# Binding a greasy, small-residue groove: lecture notes on a DUF3052 domain

How does a small protein hold on to a surface that offers mostly grease and very little shape? The target is a DUF3052 domain-containing protein from Pseudomonadota. Its site is lined with alanine, glycine, leucine, isoleucine and proline, which give a binder nonpolar surface but few side chains to grip. A few arginines sit around it, and some backbone groups can accept or donate hydrogen bonds. A binder must therefore cover the grease closely and still satisfy the polar groups at its margins.

All of what follows is computation: the complexes were modelled, and each verdict on binding was read from those models, not from an experiment.

Target sequence: MTGAGYSGTPLPRKLGLADGQQVAFVGLPPELEALAAAASFAGMIRTEAWVGFGPPARLDLILGFTARRADLAAGLAGMIAAIRPAGMIWVAWPKKAAKVATDVTEDVVRDVALPLGLVDVKVCAVDAIWSGLKLVIRKDLRRTLGAQDG

Starting binder, a 63-residue minibinder: MSLEEIRQVYQYIYTYFLIIKNVKKNGKNKEYYKILLAEFKKILKYYGLDFLIDYLIKEIEKN

Structure prediction before any mutation:
């Protein structure tokens, strides 16, 4: 049983994984494989690549793992374009304490994401290795994109 | 490709265009703009829309 970082809420619930969602997992670590089975998803994309992320049926949630700033810079705009306006993007990066080579910090995630029209909503520990930042489309852009949906 | 799939491709491209245009308008990170533009060109080529690249870059860079 995991304990650290839980206040009684299981990880899938903390991430907002739910039955009926269209989801994508990018770079899902093997130790977190259970997340891909955490709900009865209406559709699921699994990929290792942050780019080449074509338009699926409009996604509710993307959960992406990376240790590389270059993945964020190349990939996040396509992810915004792939989610529905009310959707979410979780970016997960290695904690400093995990001693994994990385050029990604919480501030790096914000530096890359905010200029694209994302806003950060919440930080959490995903597990002992990974921190996560929840990003959503800024309200003014969401309204513009929602109008395009008709 | 179904009509719904065509609409999804259009929305994807249009959303990306709006993102790049906003990044260009802010003018603060020229290297980031170059990265986004390179990915946008790849997306357009993938969908057989490379004939629009010059036009869309012009629209992105318009004040």
């Amino acid at each position: 049983m995991t304990g650290a970082g839980y206040s009684g809420t299981p990880l899938p619930r903390k991430l907002g994984l739910a039955d009926g969602q269209q989801v994508a997992f990018v770079g899902l670590p093997p130790e977190l494989e259970a997340l891909a089975a955490a709900a009865s998803f209406a559709g699921m994309i699994r990929t290792e690549a942050w780019v080449g992320f074509g338009p699926p049926a409009r996604l509710d949630l993307i959960l992406g793992f990376t240790a590389r700033r270059a993945d964020l810079a190349a990939g996040l705009a396509g992810m915004i374009a792939a989610i529905r306006p009310a959707g979410m993007i979780w970016v997960a990066w290695p904690k400093k304490a995990a001693k994994v080579a990385t050029d990604v910090t919480e501030d790096v995630v914000r530096d890359v994401a905010l200029p694209l029209g994302l806003v950060d909503v919440k930080v959490c520990a995903v597990d002992a290795i990974w921190s996560g930042l929840k990003l959503v489309i800024r309200k003014d852009l969401r309204r513009t994109l929602g109008a395009q949906d008709g | 490709m179904s009509l719904e799939e065509i609409r999804q491709v259009y929305q994807y491209i249009y959303t990306y265009f709006l993102i790049i245009k906003n990044v260009k308008k802010n003018g603060k990170n020229k290297e980031y703009y170059k990265i986004l533009l390179a990915e946008f060109k790849k997306i357009l080529k993938y969908y057989g829309l490379d004939f629009l690249i010059d036009y869309l870059i012009k629209e992105i860079e318009k004040n």

Two binder helices do most of the work. In helix 1, Tyr12, Thr15, Tyr16 and Ile19 ran along the target's Ala77 to Ala81 stretch, and Tyr12 also hydrogen-bonded to the backbone of the target's Phe53. In helix 2, Tyr32, Ile35 and Leu36 covered the target's Ala73, Ala74 and Leu116, while Tyr47 rested on its Pro55. This was the first working design.

## Helix 1, between the Arg58 loop and Gln148

The first design carried Q8E + Y14K. Binder Gln8 had only grazed the target's Pro56, Ala57 and Arg58, while Tyr14 packed against its Gln148. The pair was predicted to diminish binding, so the working design stayed as it was. Glu8 did form a salt bridge with the target's Arg58, but Lys14 found no lasting partner, and binder Gln11 also lost its packing on Gln148. Opposite charges normally suit each other, so the contacts do not clearly explain the drop.

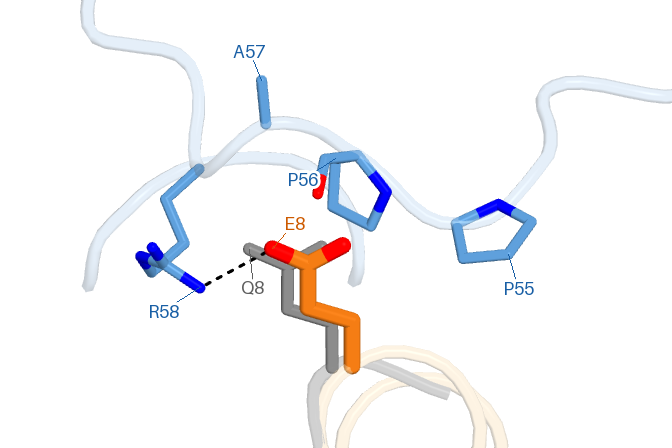
Close-up of Q8E with the target's Pro55, Pro56, Ala57 and Arg58; the old side chain is gray, the new one orange and the target's residues blue. The close-ups each come from a single predicted structure, whose polar contacts are dashed; the text follows the consensus of the predictions, so the two can differ.

The second design combined Q8E + Y14F + Y32L + E39Q. Besides the contacts of Gln8 and Tyr14, this involved binder Tyr32, which packed on the target's Ala73, Val112 and Leu116 and hydrogen-bonded to the backbone of Val112, and Glu39, which made only light contact with Val51 and Ala74. This design, too, was expected to hurt binding and was set aside. Glu8 again paired with Arg58 and now packed on Pro56, Phe14 kept Gln148, and Gln39 changed little. Leu32 kept Ala73 and Leu116 but gave up Val112. With four mutations together, the contacts do not show which one was costly.

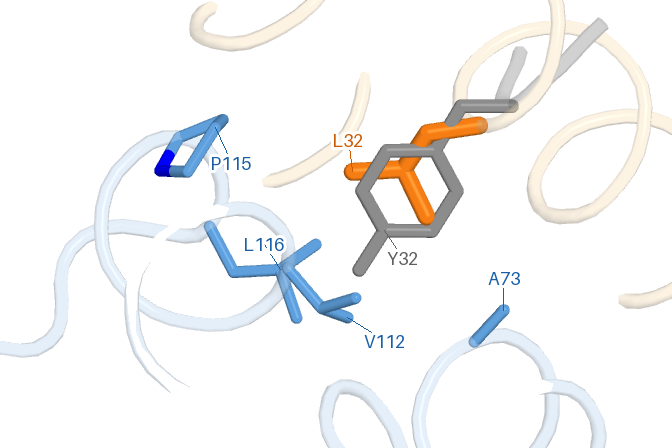
Close-up of Y32L with the target's Ala73, Val112, Pro115 and Leu116.

Next came Q8R + Y12F + Y14H + E39D, again on the starting binder. The new site here was Tyr12, with its hydrogen bond to the Phe53 backbone and its packing on the target's Ala81 and Ala82. Affinity was expected to fall sharply, and the mutations were dropped. Arg8 packed on Pro56, His14 stayed on Gln148, and Asp39 only grazed Ala74. Phe12 packed on Gly54 and Ala81 but lost the hydrogen bond. A likely contributor is that phenylalanine has no hydroxyl with which to make it.

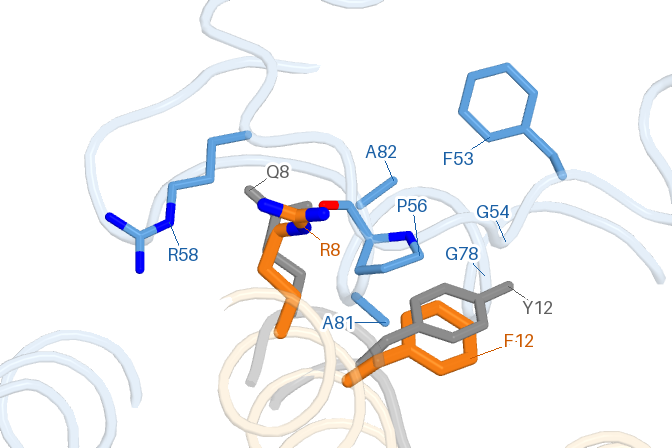
Close-up of Y12F and Q8R with the target's Phe53, Gly54, Pro56, Arg58, Gly78, Ala81 and Ala82.

Q11Y + Y14K followed. Both of the original side chains packed on the target's Gln148. The computed effect was a reduced affinity, and the working design was kept. Lys14 held on to Gln148, but Tyr11 merely skimmed Arg58, Ala81, Ile83, Pro85 and Leu145, and binder Tyr12 lost its hydrogen bond to Phe53. A large ring held this loosely may bury too little surface to repay the change.

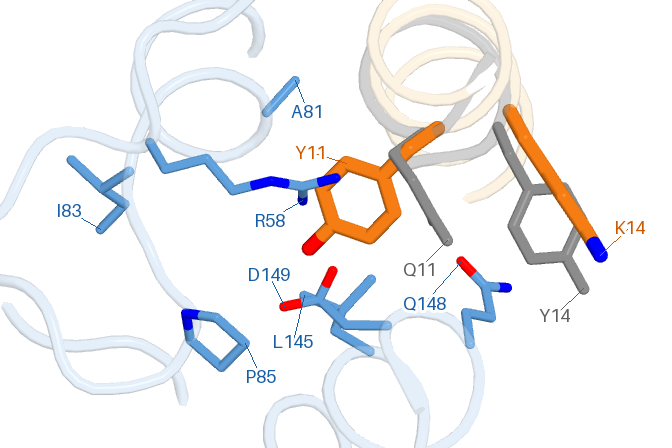
Close-up of Q11Y and Y14K with the target's Arg58, Ala81, Ile83, Pro85, Leu145, Gln148 and Asp149.

## Helix 2, over Ala73, Ala74 and Leu116

The next design paired Y14K + Y32L. Tyr14 packed on the target's Gln148; Tyr32 covered Ala73, Val112 and Leu116 and hydrogen-bonded to the Val112 backbone. Together the mutations were predicted to boost binding, so both were carried forward into a new working design. Lys14 still lay against Gln148, and Leu32 packed on Ala73, Pro115 and Leu116. Binder Tyr12 gained Gly54 and Asn29 gained Pro115, while Gln11 let go of Gln148. Leucine's compact, nonpolar side chain may suit this greasy patch, although both mutations had also appeared in designs that fell, so neither can take the credit alone.

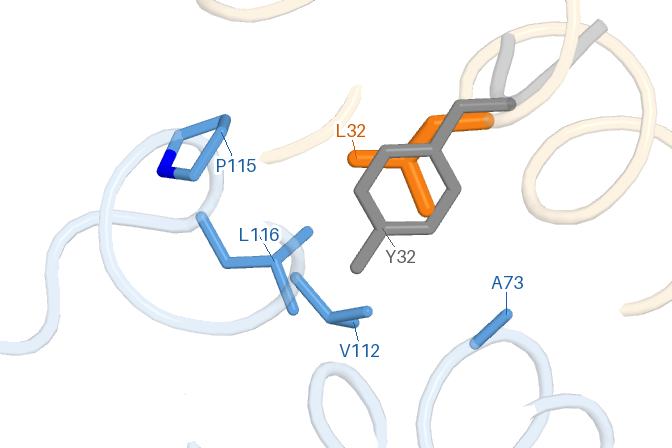
Close-up of Y32L with the target's Ala73, Val112, Pro115 and Leu116.

On this new background, E39Y + Y47L was tried. Glu39 now packed on the target's Val51 and Ala74, and Tyr47 on its Pro55. The model expected a large loss of affinity, and the working design did not change. Tyr39 kept both neighbors, but Leu47 touched nothing reliably. Binder Tyr12, Leu18 and Ile35 lost contacts with Gly78, Leu141 and Ala74, against one gain, Gln8 on Pro56. Part of the cost may be that leucine lacks the flat aromatic ring that often sits well against proline.

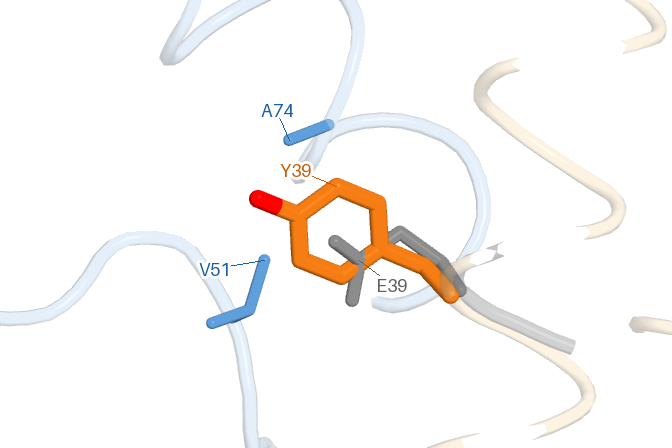
Close-up of E39Y with the target's Val51 and Ala74.

## From the Leu141 end to the middle of the groove

Four mutations came next: V9I + Q11M + L18G + E39V. Val9 packed on the target's Pro55, Gln11 brushed Gln148 and Asp149, Leu18 packed on Leu141 and Thr144, and Glu39 sat on Val51 and Ala74. Binding was predicted to suffer badly, and none of the four was kept. Gly18 and Met11 made no steady contact, Ile9 only grazed Pro55, and Val39 kept Ala74 alone. Lys14 and Asn29 also lost their partners, Gln148 and Pro115. Glycine has no side chain to cover the Leu141 region, which is one plausible reason.

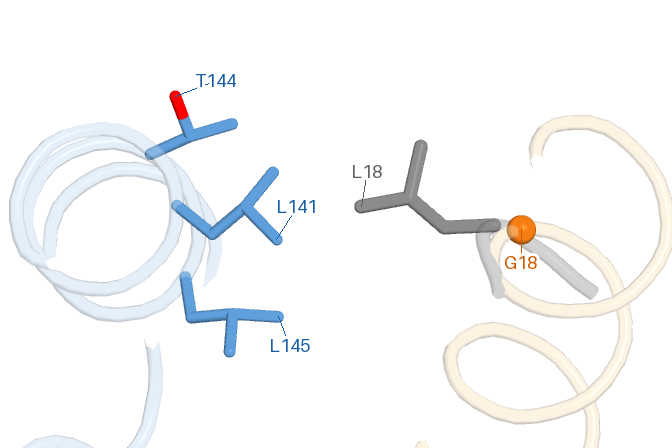
Close-up of L18G with the target's Leu141, Thr144 and Leu145.

R7K + N22A changed two binder residues that had no steady contact with the target in the working design. Even so, affinity was expected to drop steeply, and the mutations were discarded. Lys7 and Ala22 touched nothing either. Elsewhere, binder Glu39 lost Val51 and Tyr47 lost Pro55, but the contacts do not explain why two such quiet positions should matter so much.

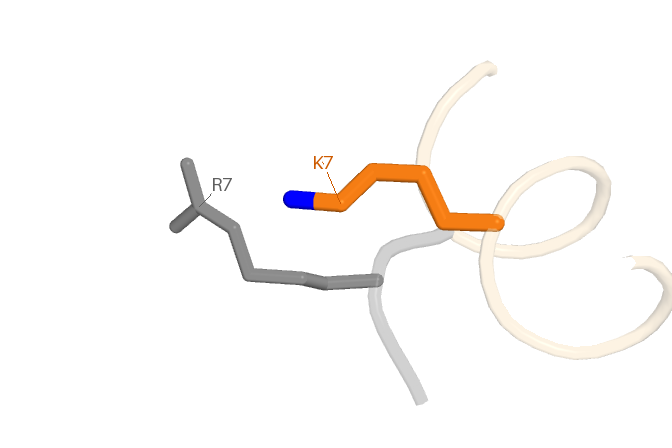
Close-up of R7K; no target residue is close enough to be drawn.

L32F + I35V returned to helix 2, where Leu32 packed on the target's Ala73, Pro115 and Leu116, and Ile35 on Ala73 and Ala74. The pair was predicted to weaken binding greatly, so Leu32 and Ile35 stayed. Phe32 exchanged Pro115 for Val112, and Val35 kept both alanines. Binder Leu18 lost Leu141 and Asn29 lost Pro115. Phenylalanine may simply be too bulky here, though the trimmed Val35 could share the blame.

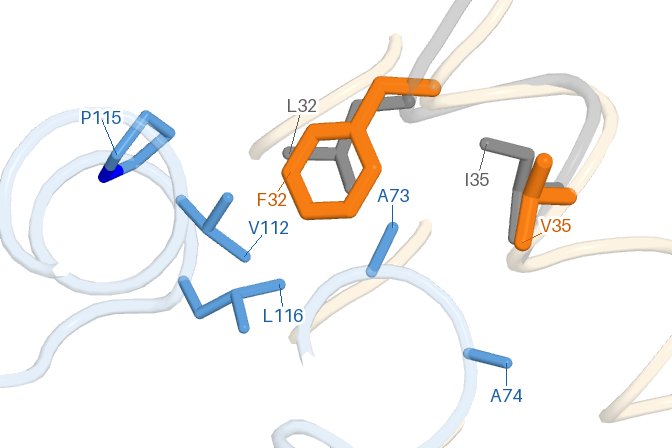
Close-up of L32F and I35V with the target's Ala73, Ala74, Val112, Pro115 and Leu116.

The design V9A + F17Y + E39Q + Y55K touched both the interface and its surroundings. Val9 packed on the target's Pro55 and Glu39 on Val51 and Ala74; Phe17 and Tyr55 had no steady contact. It was expected to reduce affinity, and the working design stood. Gln39 now hydrogen-bonded to the Ala74 backbone, and binder Asn22 gained hydrogen bonds to the Pro115 backbone and to Arg138, while Val23 packed on Leu116. Against this, Ala9 lost Pro55, Tyr12 lost Gly54 and Gly78, and Lys14 lost Gln148. Alanine's short side chain may have been one cost among several.

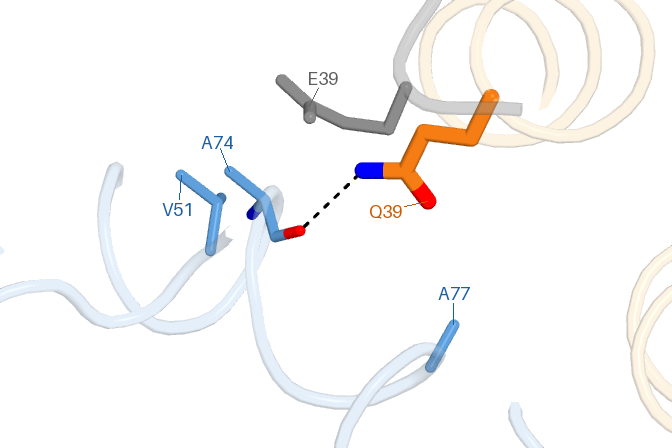
Close-up of E39Q with the target's Val51, Ala74 and Ala77.

## Tyr12 beside the Phe53 loop

The following design held Y12D + I19L + V23I + Y47T. Tyr12 packed on the target's Gly54, Pro55, Gly78 and Ala81; Ile19 on Ala77, Ile80 and Leu116; Tyr47 on Pro55; Val23 lay lightly against Pro115 and Leu116. Binding was predicted to collapse, and the mutations were rejected. The model could not place this binder reliably, so there are no new contacts to interpret. A small, charged aspartate in place of a tyrosine on largely nonpolar surface is a reasonable suspect.

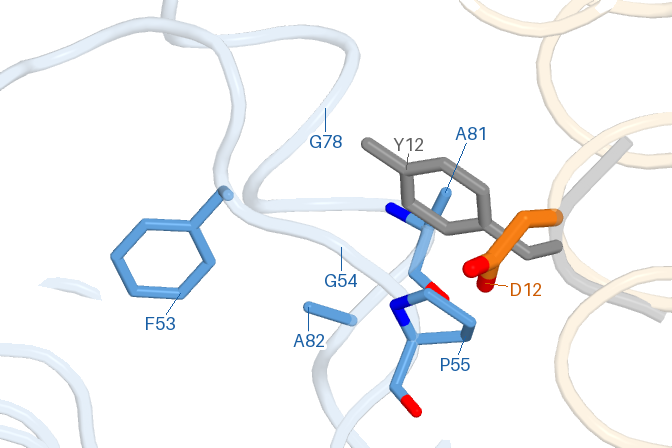
Close-up of Y12D, laid onto the earlier design's pose, with the target's Phe53, Gly54, Pro55, Gly78, Ala81 and Ala82.

Y12T + L18I revisited Tyr12 together with Leu18, which packed on the target's Leu141 and Thr144. A large loss of affinity was again expected, and the working design remained. Thr12 only skimmed Pro56 and Ala81, while Ile18 moved to Thr144 and Leu145. Gln8 gained Pro56 and Tyr16 gained Ala81, but Glu39 lost Val51 and Tyr47 lost Pro55. Threonine is probably too small to cover what tyrosine covered.

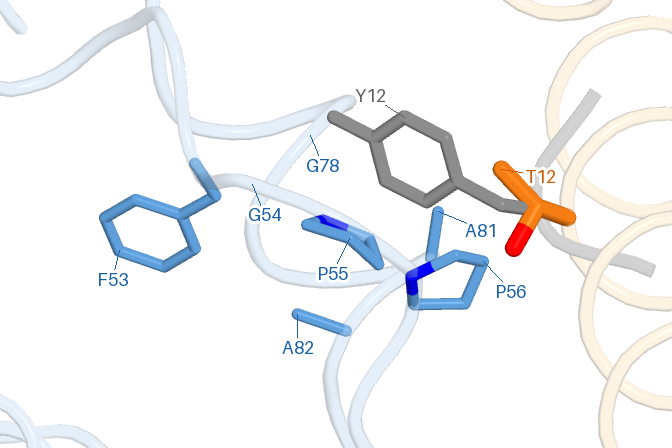
Close-up of Y12T with the target's Phe53, Gly54, Pro55, Pro56, Gly78, Ala81 and Ala82.

## The polar rim and the backbone it exposes

Q8E + Q11Y + N29D + E39Q came next. Gln8 brushed the target's Pro55, Pro56 and Ala57; Gln11 brushed Gln148 and Asp149; Asn29 packed on Pro115; Glu39 packed on Val51 and Ala74. The set was predicted to enhance affinity, and all four mutations entered the working design. Glu8 packed on Pro56, Tyr11 on Ala57 and Leu145, Asp29 formed a salt bridge with Arg69, and Gln39 hydrogen-bonded to the Ala74 backbone. Lys14 and Tyr16 gained hydrogen bonds to the backbones of Thr144 and Gly78, and Leu18 reached Leu145. Some packing was lost: Tyr12 on Gly78, Lys14 on Gln148 and Ile35 on Ala74. The opposite charges of Asp29 and Arg69 probably helped, but the four were never separated.

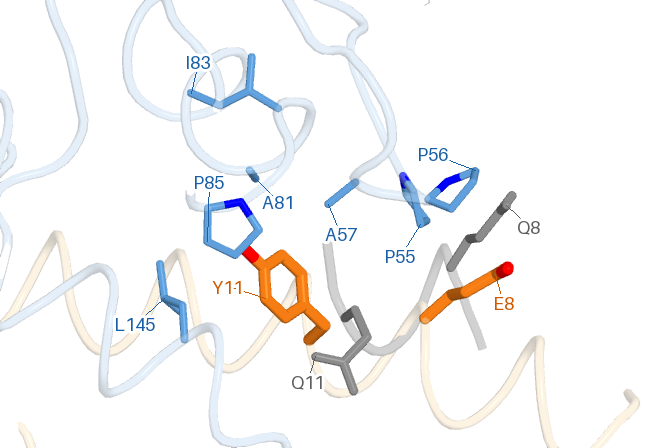
Close-up of Q11Y and Q8E with the target's Pro55, Pro56, Ala57, Ala81, Ile83, Pro85 and Leu145.

Y12F + L36W was then built on this design. Tyr12 hydrogen-bonded to the Phe53 backbone and packed on the target's Gly54, Pro55 and Ala81; Leu36 packed on Leu116. The pair was expected to hurt binding severely and went no further. Phe12 kept the packing and added Phe53, while Trp36 packed on Val112 and Leu116 and hydrogen-bonded to the Ala73 backbone. Binder Leu32 lost Leu116. The missing hydroxyl at position 12 fits the result, although the much larger Trp36 cannot be excluded.

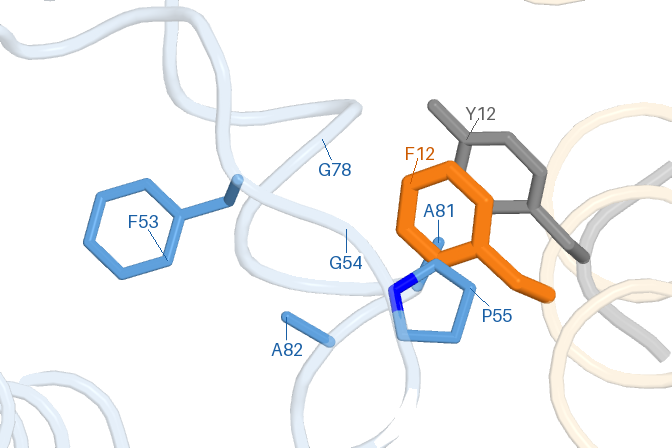
Close-up of Y12F with the target's Phe53, Gly54, Pro55, Gly78, Ala81 and Ala82.

K14F + Q39V altered two side chains that hydrogen-bonded to the target's backbone, Lys14 at Thr144 and Gln39 at Ala74. The outcome was a predicted reduction in affinity, and both originals were retained. Phe14 packed on Thr144 and Leu145, and Val39 only grazed Ala74. Ile35 regained Ala74, but Leu18 lost Leu145. Nonpolar side chains cannot make those hydrogen bonds, which may account for the loss.

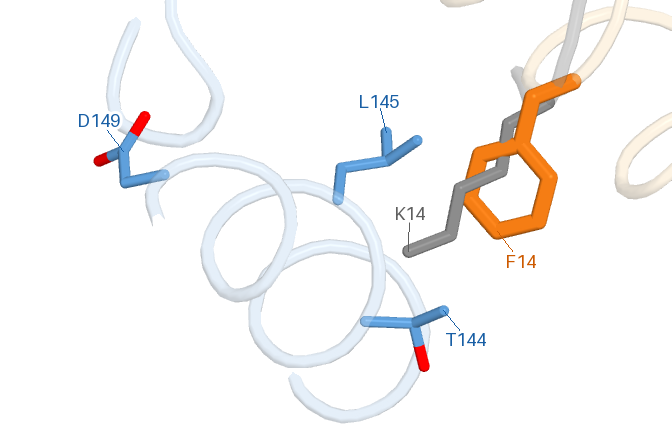
Close-up of K14F with the target's Thr144, Leu145 and Asp149.

Another design joined E8K + Y12F + I35P + Q39L. Glu8 packed on the target's Pro56, Tyr12 held the Phe53 loop as before, Ile35 packed on Ala73, and Gln39 hydrogen-bonded to the Ala74 backbone. Binding was predicted to drop heavily, and the working design was left unchanged. Lys8 and Phe12 kept their packing, but Phe12 lost the hydrogen bond, and Pro35 and Leu39 touched nothing steadily. Tyr11 gained Pro85, Glu31 a salt bridge with Arg69, and Leu32 Pro115; Val23 lost Pro115 and Leu36 lost Leu116. Proline tends to disrupt a helix, a likely though not isolated cause.

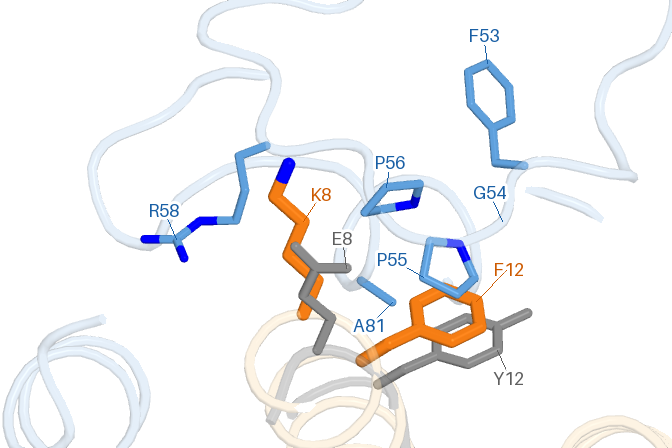
Close-up of Y12F and E8K with the target's Phe53, Gly54, Pro55, Pro56, Arg58 and Ala81.

## What this target wants from a binder

The best design overall was the one with Glu8, Tyr11, Lys14, Asp29, Leu32 and Gln39, and its predicted improvement over the starting binder was large.

Final binder: MSLEEIREVYYYIKTYFLIIKNVKKNGKDKELYKILLAQFKKILKYYGLDFLIDYLIKEIEKN

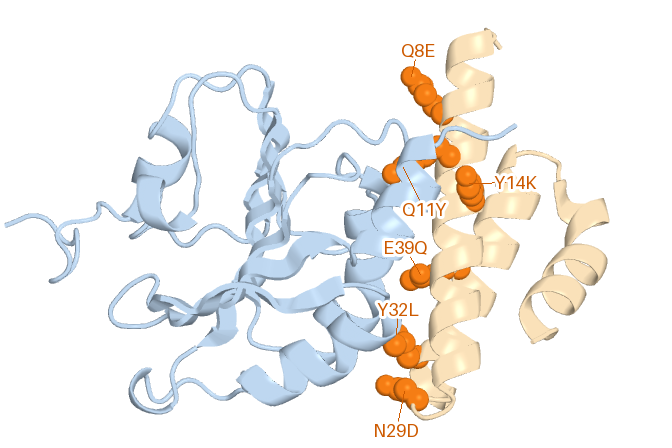
The whole final complex, with the target pale blue, the binder pale orange and the side chains that differ from the start as orange spheres.

The predictions favor a nonpolar core with a polar edge. On helix 1, they favor keeping tyrosine at position 12, where it can both cover the Phe53 loop and hydrogen-bond to its backbone: every design with phenylalanine, aspartate or threonine there fell far, though always with other mutations present. Leucine at 18 and isoleucine at 19 cover the target's Leu141 and Ala77 to Leu116 regions, and no replacement at either was part of a gain.

On helix 2, a mid-sized nonpolar side chain seems best: leucine at 32, isoleucine at 35 and leucine at 36. Aromatic bulk at 32 or 36, and proline at 35, are better avoided.

At the edge, the side chain should match its partner. Aspartate at 29 answers the target's Arg69, and asparagine at 22 can reach Arg138 and the Pro115 backbone. Lysine at 14 and glutamine at 39 can hydrogen-bond to exposed backbone. Glutamate at 8 looks safer near Arg58 than arginine or lysine, which appeared only in designs that fell far. Tyrosine at 11 looks useful when it packs firmly on Ala57 and Leu145.

These edge lessons are less certain. Glu8, Tyr11, Lys14 and Gln39 each appeared in designs that fell as well as in one that rose, so their value seems to depend on the company they keep. Testing them one at a time would be the natural next step.